# Nanobody recognition of a gammaproteobacterial phenol hydroxylase

The target, phenol hydroxylase from Gammaproteobacteria (possibly a single domain of it): MMVNSNVESDEPIKQAHFVHVTGILKNKFVEFDYSIGTPTLYVELVLPFKQFRQFCIKHDVEELTTEQQHEVELDKLKWRHGQLD

The starting nanobody, numbered sequentially along its chain: QVQLVESGGGLVQAGGSLRLSCAASGSISRLDVMGWYRQAPGKQRELVATIFLDSLTDYADSVKGRFTISRDNAKNTVYLQMNSLKPEDTAVYYCRHEPLGRRRGGVYWGQGTQVTVSS

Structure prediction before any mutation:
Amino acid sequence: MMVNSNVESDEPIKQAHFVHVTGILKNKFVEFDYSIGTPTLYVELVLPFKQFRQFCIKHDVEELTTEQQHEVELDKLKWRHGQLD
Amino acid sequence: QVQLVESGGGLVQAGGSLRLSCAASGSISRLDVMGWYRQAPGKQRELVATIFLDSLTDYADSVKGRFTISRDNAKNTVYLQMNSLKPEDTAVYYCRHEPLGRRRGGVYWGQGTQVTVSS
Repeated sequence: MMVNSNVESDEPIKQAHFVHVTGILKNKFVEFDYSIGTPTLYVELVLPFKQFRQFCIKHDVEELTTEQQHEVELDKLKWRHGQLD
Repeated sequence: QVQLVESGGGLVQAGGSLRLSCAASGSISRLDVMGWYRQAPGKQRELVATIFLDSLTDYADSVKGRFTISRDNAKNTVYLQMNSLKPEDTAVYYCRHEPLGRRRGGVYWGQGTQVTVSS
């Protein structure tokens, strides 16, 4: 959660855009998880490769770090198993 | 910070084959795009082939069916298999590393390897 403490700024605080590639379909499409600010709150997207590259450039995306990938995987496990515990 | 070293160039007769290698000295993410470009004397550098991950590939029309790009992520190495070589393939071949998500592009180039195809 980002709080804009500099209320006099004309520019909004830019959140990081994250991408995590999960697969390739039909040797043509890139499957990926896309999130803004919070890697665990992602949407699943599919784009042709050239549009995927343009998407990544447009949004100045970052790939998830190894630690962030682990955090996302642990969060998925909580949703799957946490209600059983 | 990543250094790219091409090898495998040389002189070959038309119809022959060569395999170029590009070894990266630093870590290359699986999400980075790797590619081969070439520049003939007096011409602009042109795209030859790109690869994403280990299977999503794109080729210039002039090399489709003759050239194959591949990568070995364990070795941080990208290859270009060049078959049925023609004199017009004569050029300096450059390896290019394109990191994910850079608007200005933090692209890296190798020093190049000369390929000369004689008739």

All structures and changes in binding described here were computed, and none was measured.

Round 1. E98S weakened predicted binding. Glu98, in the binder's CDR3, had formed a salt bridge with Arg53 on a target helix. Serine is short and uncharged and cannot make such a pair, which may be why the complex could no longer be modelled with confidence. The starting sequence remained the working design.

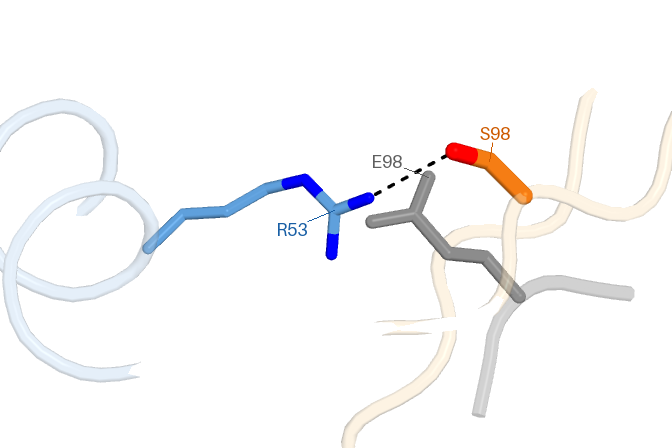
E98S beside target Arg53, with the old side chain in gray, the new one in orange and the target in blue. Only one of the repeated predictions is pictured each time, with dashes for its possible hydrogen bonds; the description keeps to bonds found in a majority of the models.

Round 2. R30N made the nanobody more likely to bind, by the model. In CDR1, Arg30 had hydrogen-bonded to the backbone of target Val21, whereas Asn30 used its own backbone to bond to target Glu63. Elsewhere, binder Val33 left target Arg53, while binder Arg102 gained a backbone-to-backbone hydrogen bond with target Val61 and packed against Glu62. The benefit may have come from this closer fit along the target's acidic loop. R30N entered the working design.

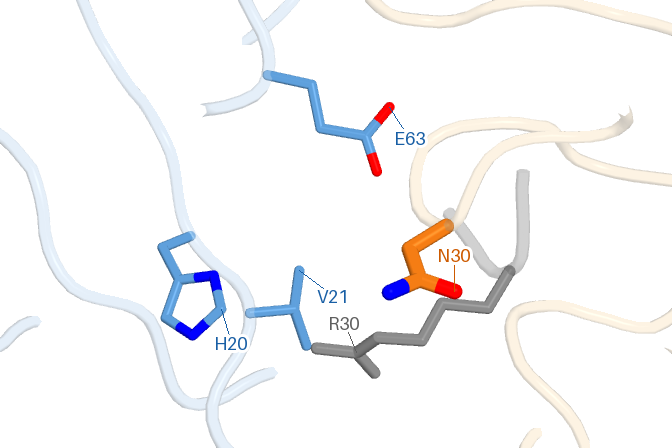
R30N with target His20, Val21 and Glu63.

Round 3. With F52Y, predicted binding was much weaker. The binder's Phe52, in CDR2, had lain among target Val21, Ile24, Val30, Phe49 and Phe52, a hydrophobic patch formed by strand and helix residues. Tyrosine adds only a hydroxyl, yet no reliable pose was found. Burying a polar group among these nonpolar side chains was probably costly, and phenylalanine was retained.

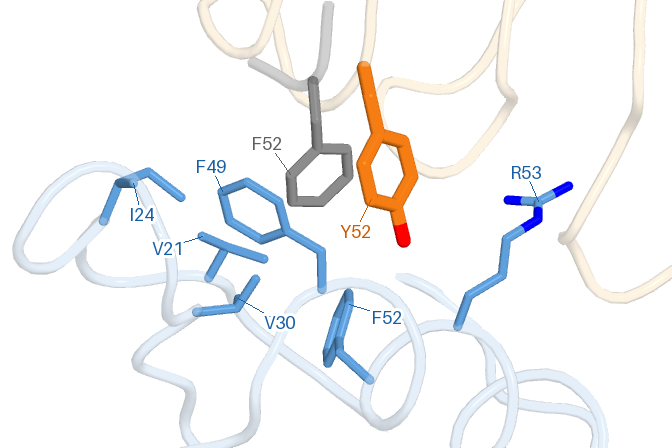
F52Y with target Val21, Ile24, Val30, Phe49, Phe52 and Arg53.

Round 4. L56K left the nanobody far less likely to bind, by the model. Leu56 of CDR2 had rested against target Ile24, Asn27, Lys28 and Phe49. Lysine would bring a positive charge next to both hydrophobic surface and the target's own Lys28, a plausible reason why the placement of the binder became uncertain. The replacement was discarded.

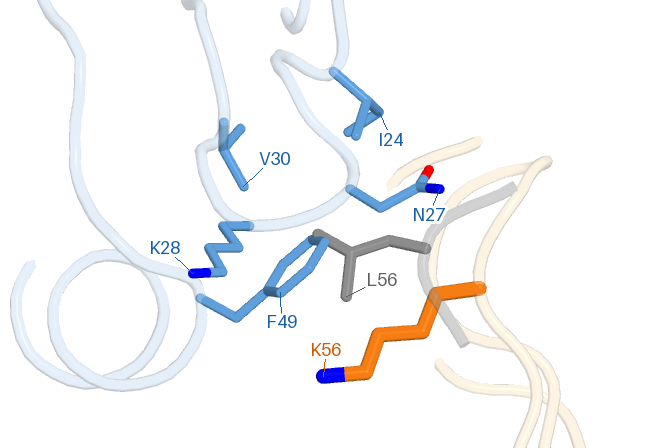
L56K with target Ile24, Asn27, Lys28, Val30 and Phe49.

Round 5. Predicted binding fell sharply with E98L. Leucine is close to glutamate in size but has no charge to offer target Arg53, and the salt-bridged complex gave way to one with no dependable pose. Together with the serine result, this suggested that the position needed a carboxylate more than it needed bulk. Glu98 stayed.

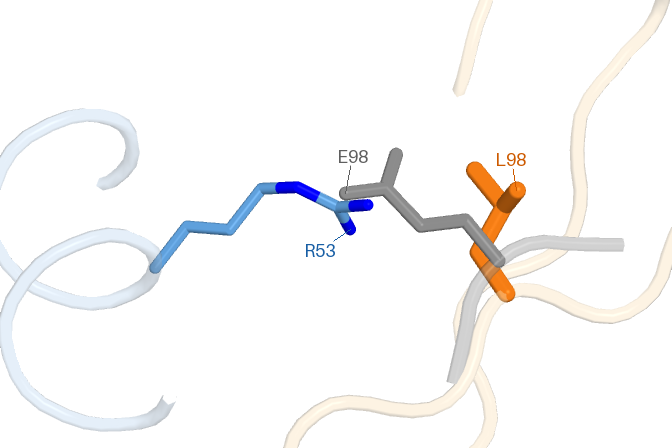
E98L beside target Arg53.

Round 6. L100Q also made predicted binding much weaker. Leu100 of CDR3 had packed along the target helix, against Phe52, Arg53 and Cys56. With glutamine, the model could not settle on an arrangement of the two proteins. An amide is likely a poor substitute for leucine's hydrocarbon tip on this largely nonpolar surface, and the working design was unchanged.

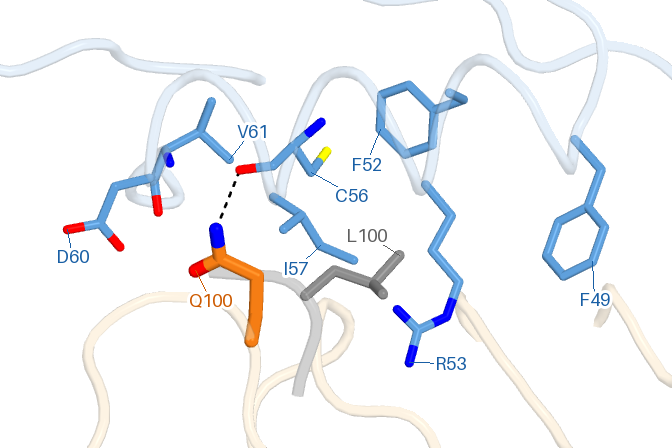
L100Q with target Phe49, Phe52, Arg53, Cys56, Ile57, Asp60 and Val61.

Round 7. After R102F, the nanobody was much less likely to bind, by the model. Arg102 of CDR3 had formed salt bridges with target Asp60 and Glu62, besides packing on Glu62 and pairing backbones with Val61. Phe102 lay against Asp60 and bonded to it through the backbone, but could not complement the loop's negative charge. Binder Arg96 moved away from the like-charged target Arg53, which evidently did not compensate. Arginine was kept.

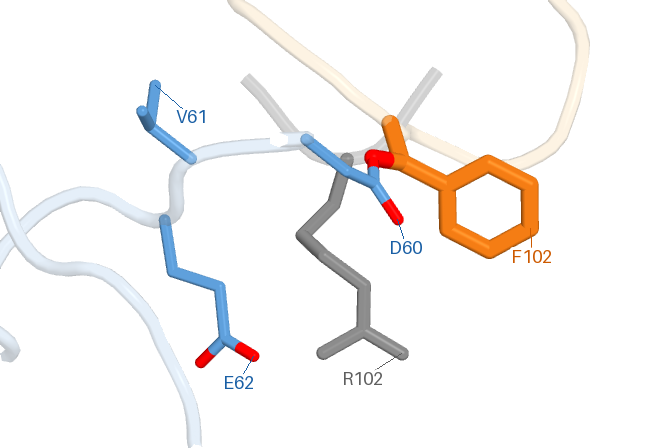
R102F with target Asp60, Val61 and Glu62.

Round 8. F52I caused a large drop in predicted binding. Isoleucine kept binder position 52 hydrophobic, yet no trustworthy pose replaced the one in which phenylalanine had spanned the patch from target Val21 to Phe49 and Phe52. A smaller, branched side chain presumably could not fill the space of a flat ring. Read alongside F52Y, this implied a need for both aromatic shape and a nonpolar edge. Phenylalanine stayed.

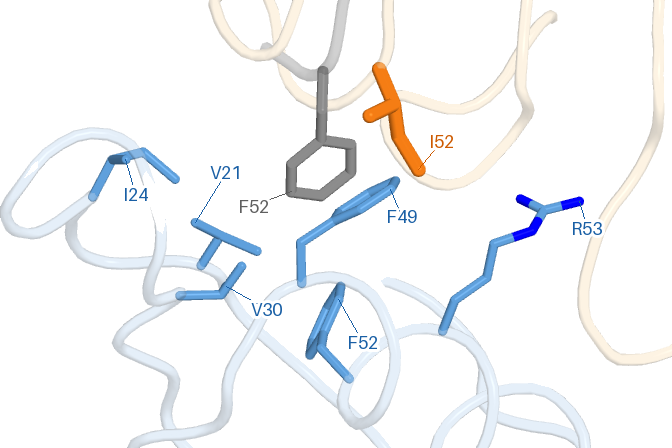
F52I with target Val21, Ile24, Val30, Phe49, Phe52 and Arg53.

Round 9. Predicted binding was weaker with R102G. Glycine only grazed target Asp60, and the salt bridges and the backbone bond to Val61 were gone. Binder Val33 regained contact with target Arg53, while Leu100 lost its contact with target Phe52. The penalty was smaller than for phenylalanine, perhaps because glycine removed the charge without putting a hydrophobic group near the acidic loop. It was not adopted.

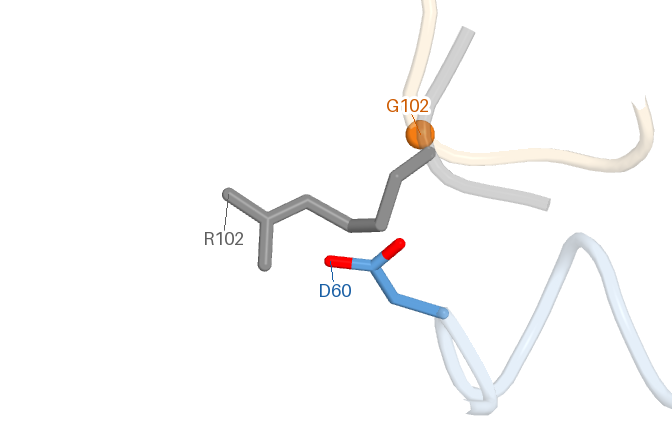
R102G near target Asp60, with the old binder laid onto the new pose.

Round 10. R102L made binding far less likely, by the model. Where arginine had engaged target Asp60, Val61 and Glu62, leucine found no consistent partner. Binder Val33 returned to target Arg53 and binder Arg96 drew away from it, but these shifts apparently counted for little against the lost charge pairing. The working design kept Arg102.

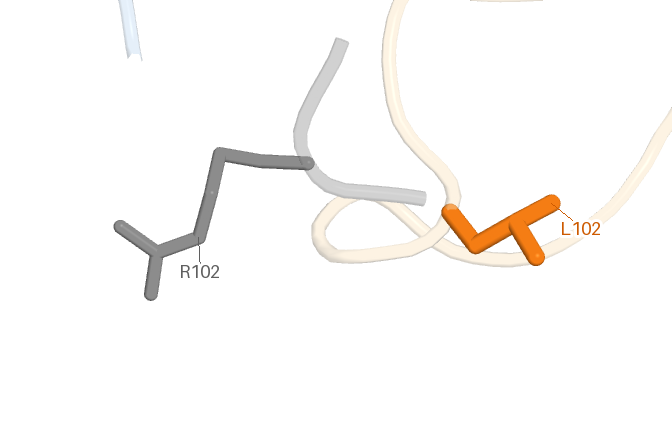
R102L, with the old binder laid onto the new pose and no target residue near enough to be drawn.

Round 11. R102V likewise gave much weaker predicted binding and was set aside. Valine made no lasting contact with the target, and binder Val33 lost its packing against target Phe49. Large, medium and small hydrophobic side chains had now all fared badly at position 102, pointing to charge rather than size as the missing property.

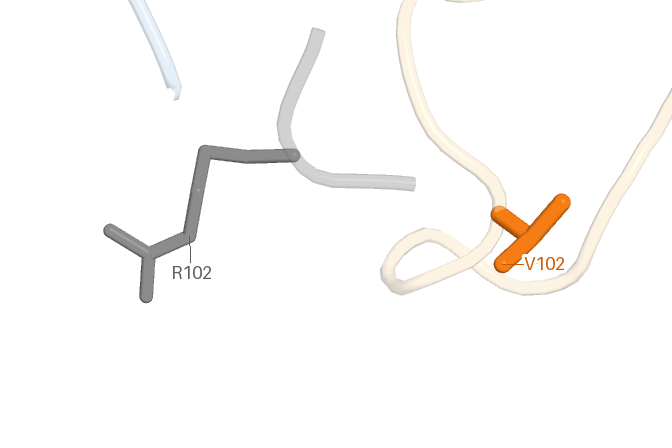
R102V, with the old binder laid onto the new pose and no target residue within drawing range.

Round 12. G101N lowered the modelled likelihood of binding. Gly101 of CDR3 had scarcely reached target Val61, whereas asparagine packed on Asp60 and hydrogen-bonded to the Val61 backbone. Its neighbour Arg102, however, lost its own backbone bond to Val61. Binder Leu31 also shifted from target Phe52 to Val21, and Leu100 from target Arg53 to Val61. The new contacts seem to have displaced more useful ones, so glycine remained.

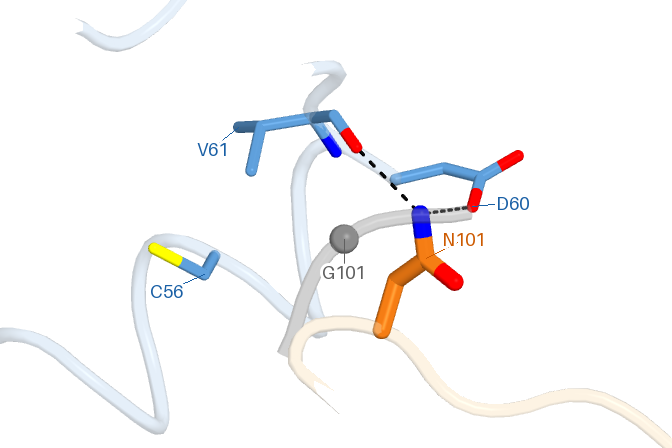
G101N with target Cys56, Asp60 and Val61.

Round 13. With N30Y, predicted binding was far weaker. Tyrosine packed on target Val21 and hydrogen-bonded to its backbone, giving up the bond that Asn30 had made to Glu63. Binder Leu100 and Arg96 both moved away from target Arg53. Like the original arginine, this large side chain reached toward Val21, and both did worse than asparagine, suggesting that CDR1 was better anchored at Glu63. Asn30 was retained.

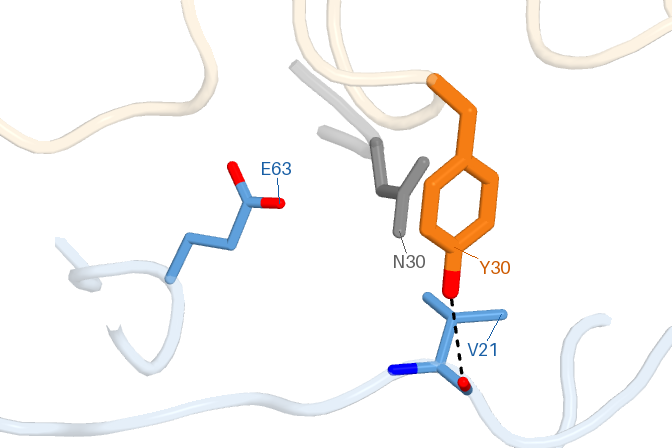
N30Y with target Val21 and Glu63.

Round 14. G101A strengthened predicted binding. In place of glycine's glancing contact with target Val61, alanine packed against both Val61 and Glu62. Unlike asparagine, it did so without disturbing other contacts. A methyl group was apparently enough to fill the gap, and it may also have reduced the flexibility of CDR3. G101A joined R30N in the working design.

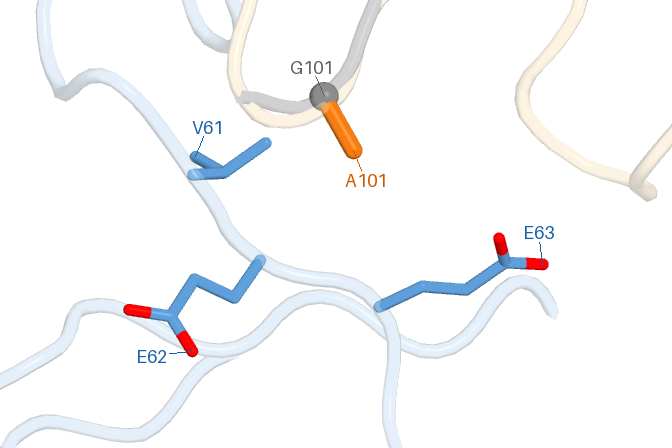
G101A with target Val61, Glu62 and Glu63.

Round 15. L53W + E98W + A101K made the nanobody far less likely to bind, by the model. Previously, Leu53 of CDR2 had packed on target Ile24, Glu98 had packed and paired with target Arg53, and Ala101 had fitted against target Val61 and Glu62. The variant had no credible pose. Loss of the carboxylate at position 98 was consistent with earlier rounds, but all three side chains grew, and their effects could not be separated. None was carried forward.

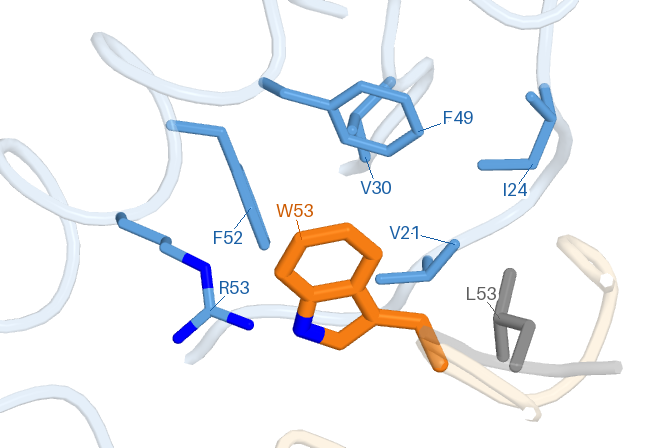
L53W with target Val21, Ile24, Val30, Phe49, Phe52 and Arg53.

Round 16. S29Y + E98D + R103K gave stronger predicted binding. In CDR1, Tyr29 only brushed target Glu63, to which serine had hydrogen-bonded. Asp98 preserved the salt bridge with target Arg53, though not glutamate's packing. In CDR3, Arg103 had lain on target Ile57, whereas Lys103 packed against Asp60 and Glu62 and formed a salt bridge with Glu62. Binder Arg102 gave up its Val61 backbone bond and Glu62 packing and moved onto Ile57, near the like-charged target Arg53. The two basic residues had roughly traded places, leaving the acidic loop with a positive partner. No single replacement could be credited, and all three entered the working design.

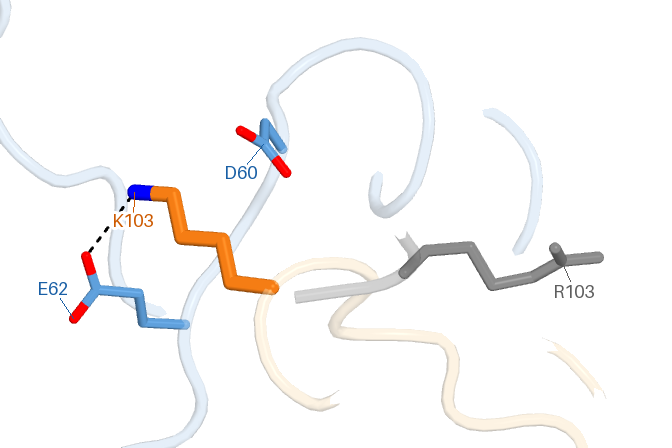
R103K with target Asp60 and Glu62, the old binder laid onto the new pose.

Round 17. Predicted binding was much weaker after L31I. Leu31 of CDR1 had packed on target Val19, Phe52 and Glu63 and made a backbone hydrogen bond to Glu63. Its isomer made only faint contact with target Val21, Phe52, Val61 and Glu63, although binder Tyr29 now packed on Glu63. Branching nearer the backbone probably spoiled both the reach of the side chain and the hydrogen bond. Leucine was kept.

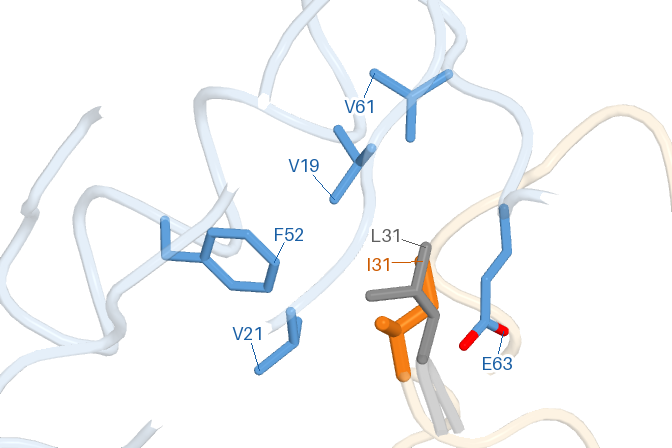
L31I with target Val19, Val21, Phe52, Val61 and Glu63.

Round 18. L56F made binding less likely, by the model. Phenylalanine preserved leucine's contacts with target Ile24, Asn27 and Phe49 and also reached Lys28, so the contacts did not explain the decline. The ring cost less than lysine had in round 4, consistent with a site that prefers a nonpolar group, but Leu56 stayed.

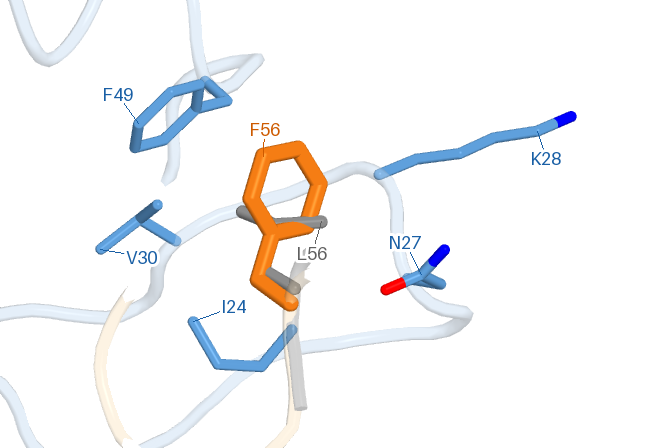
L56F with target Ile24, Asn27, Lys28, Val30 and Phe49.

The best design overall came from round 16 and carried S29Y + R30N + E98D + G101A + R103K. Its predicted binding was much stronger than that of the starting nanobody, and its interface was modelled with moderate confidence.

Its sequence: QVQLVESGGGLVQAGGSLRLSCAASGSIYNLDVMGWYRQAPGKQRELVATIFLDSLTDYADSVKGRFTISRDNAKNTVYLQMNSLKPEDTAVYYCRHDPLARKRGGVYWGQGTQVTVSS

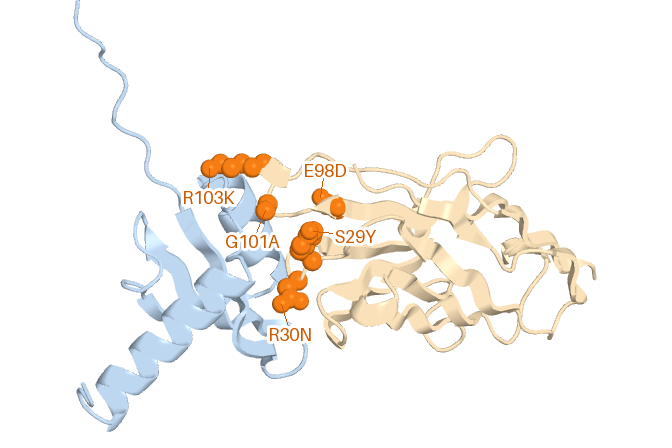
The whole final complex, with the target in pale blue, the binder in pale orange and the side chains that differ from the start as orange spheres.

Against this target, the predictions favored a closely fitted hydrophobic core. Binder Phe52 filled the patch of target Val21, Ile24, Val30, Phe49 and Phe52, supported by leucines at binder positions 31, 56 and 100, with Val33 and Leu53 adding contacts. Polar or charged groups at positions 52, 56 and 100 were disfavored, as were hydrophobic substitutes of a different shape at 31, 52 and 56.

Around that core, the predictions favored complementary charge: an acidic residue at binder position 98 for target Arg53, and a basic residue from position 102 or 103 for the loop bearing target Asp60 and Glu62. Compact side chains suited the approach to that loop, with Asn30 and Leu31 bonding to target Glu63 through their backbones and a small alanine preferred at 101. By the model, a design should avoid neutral residues at 98, hydrophobic residues or glycine at 102, and larger side chains at 30 or 101 that gain new contacts at the expense of existing ones.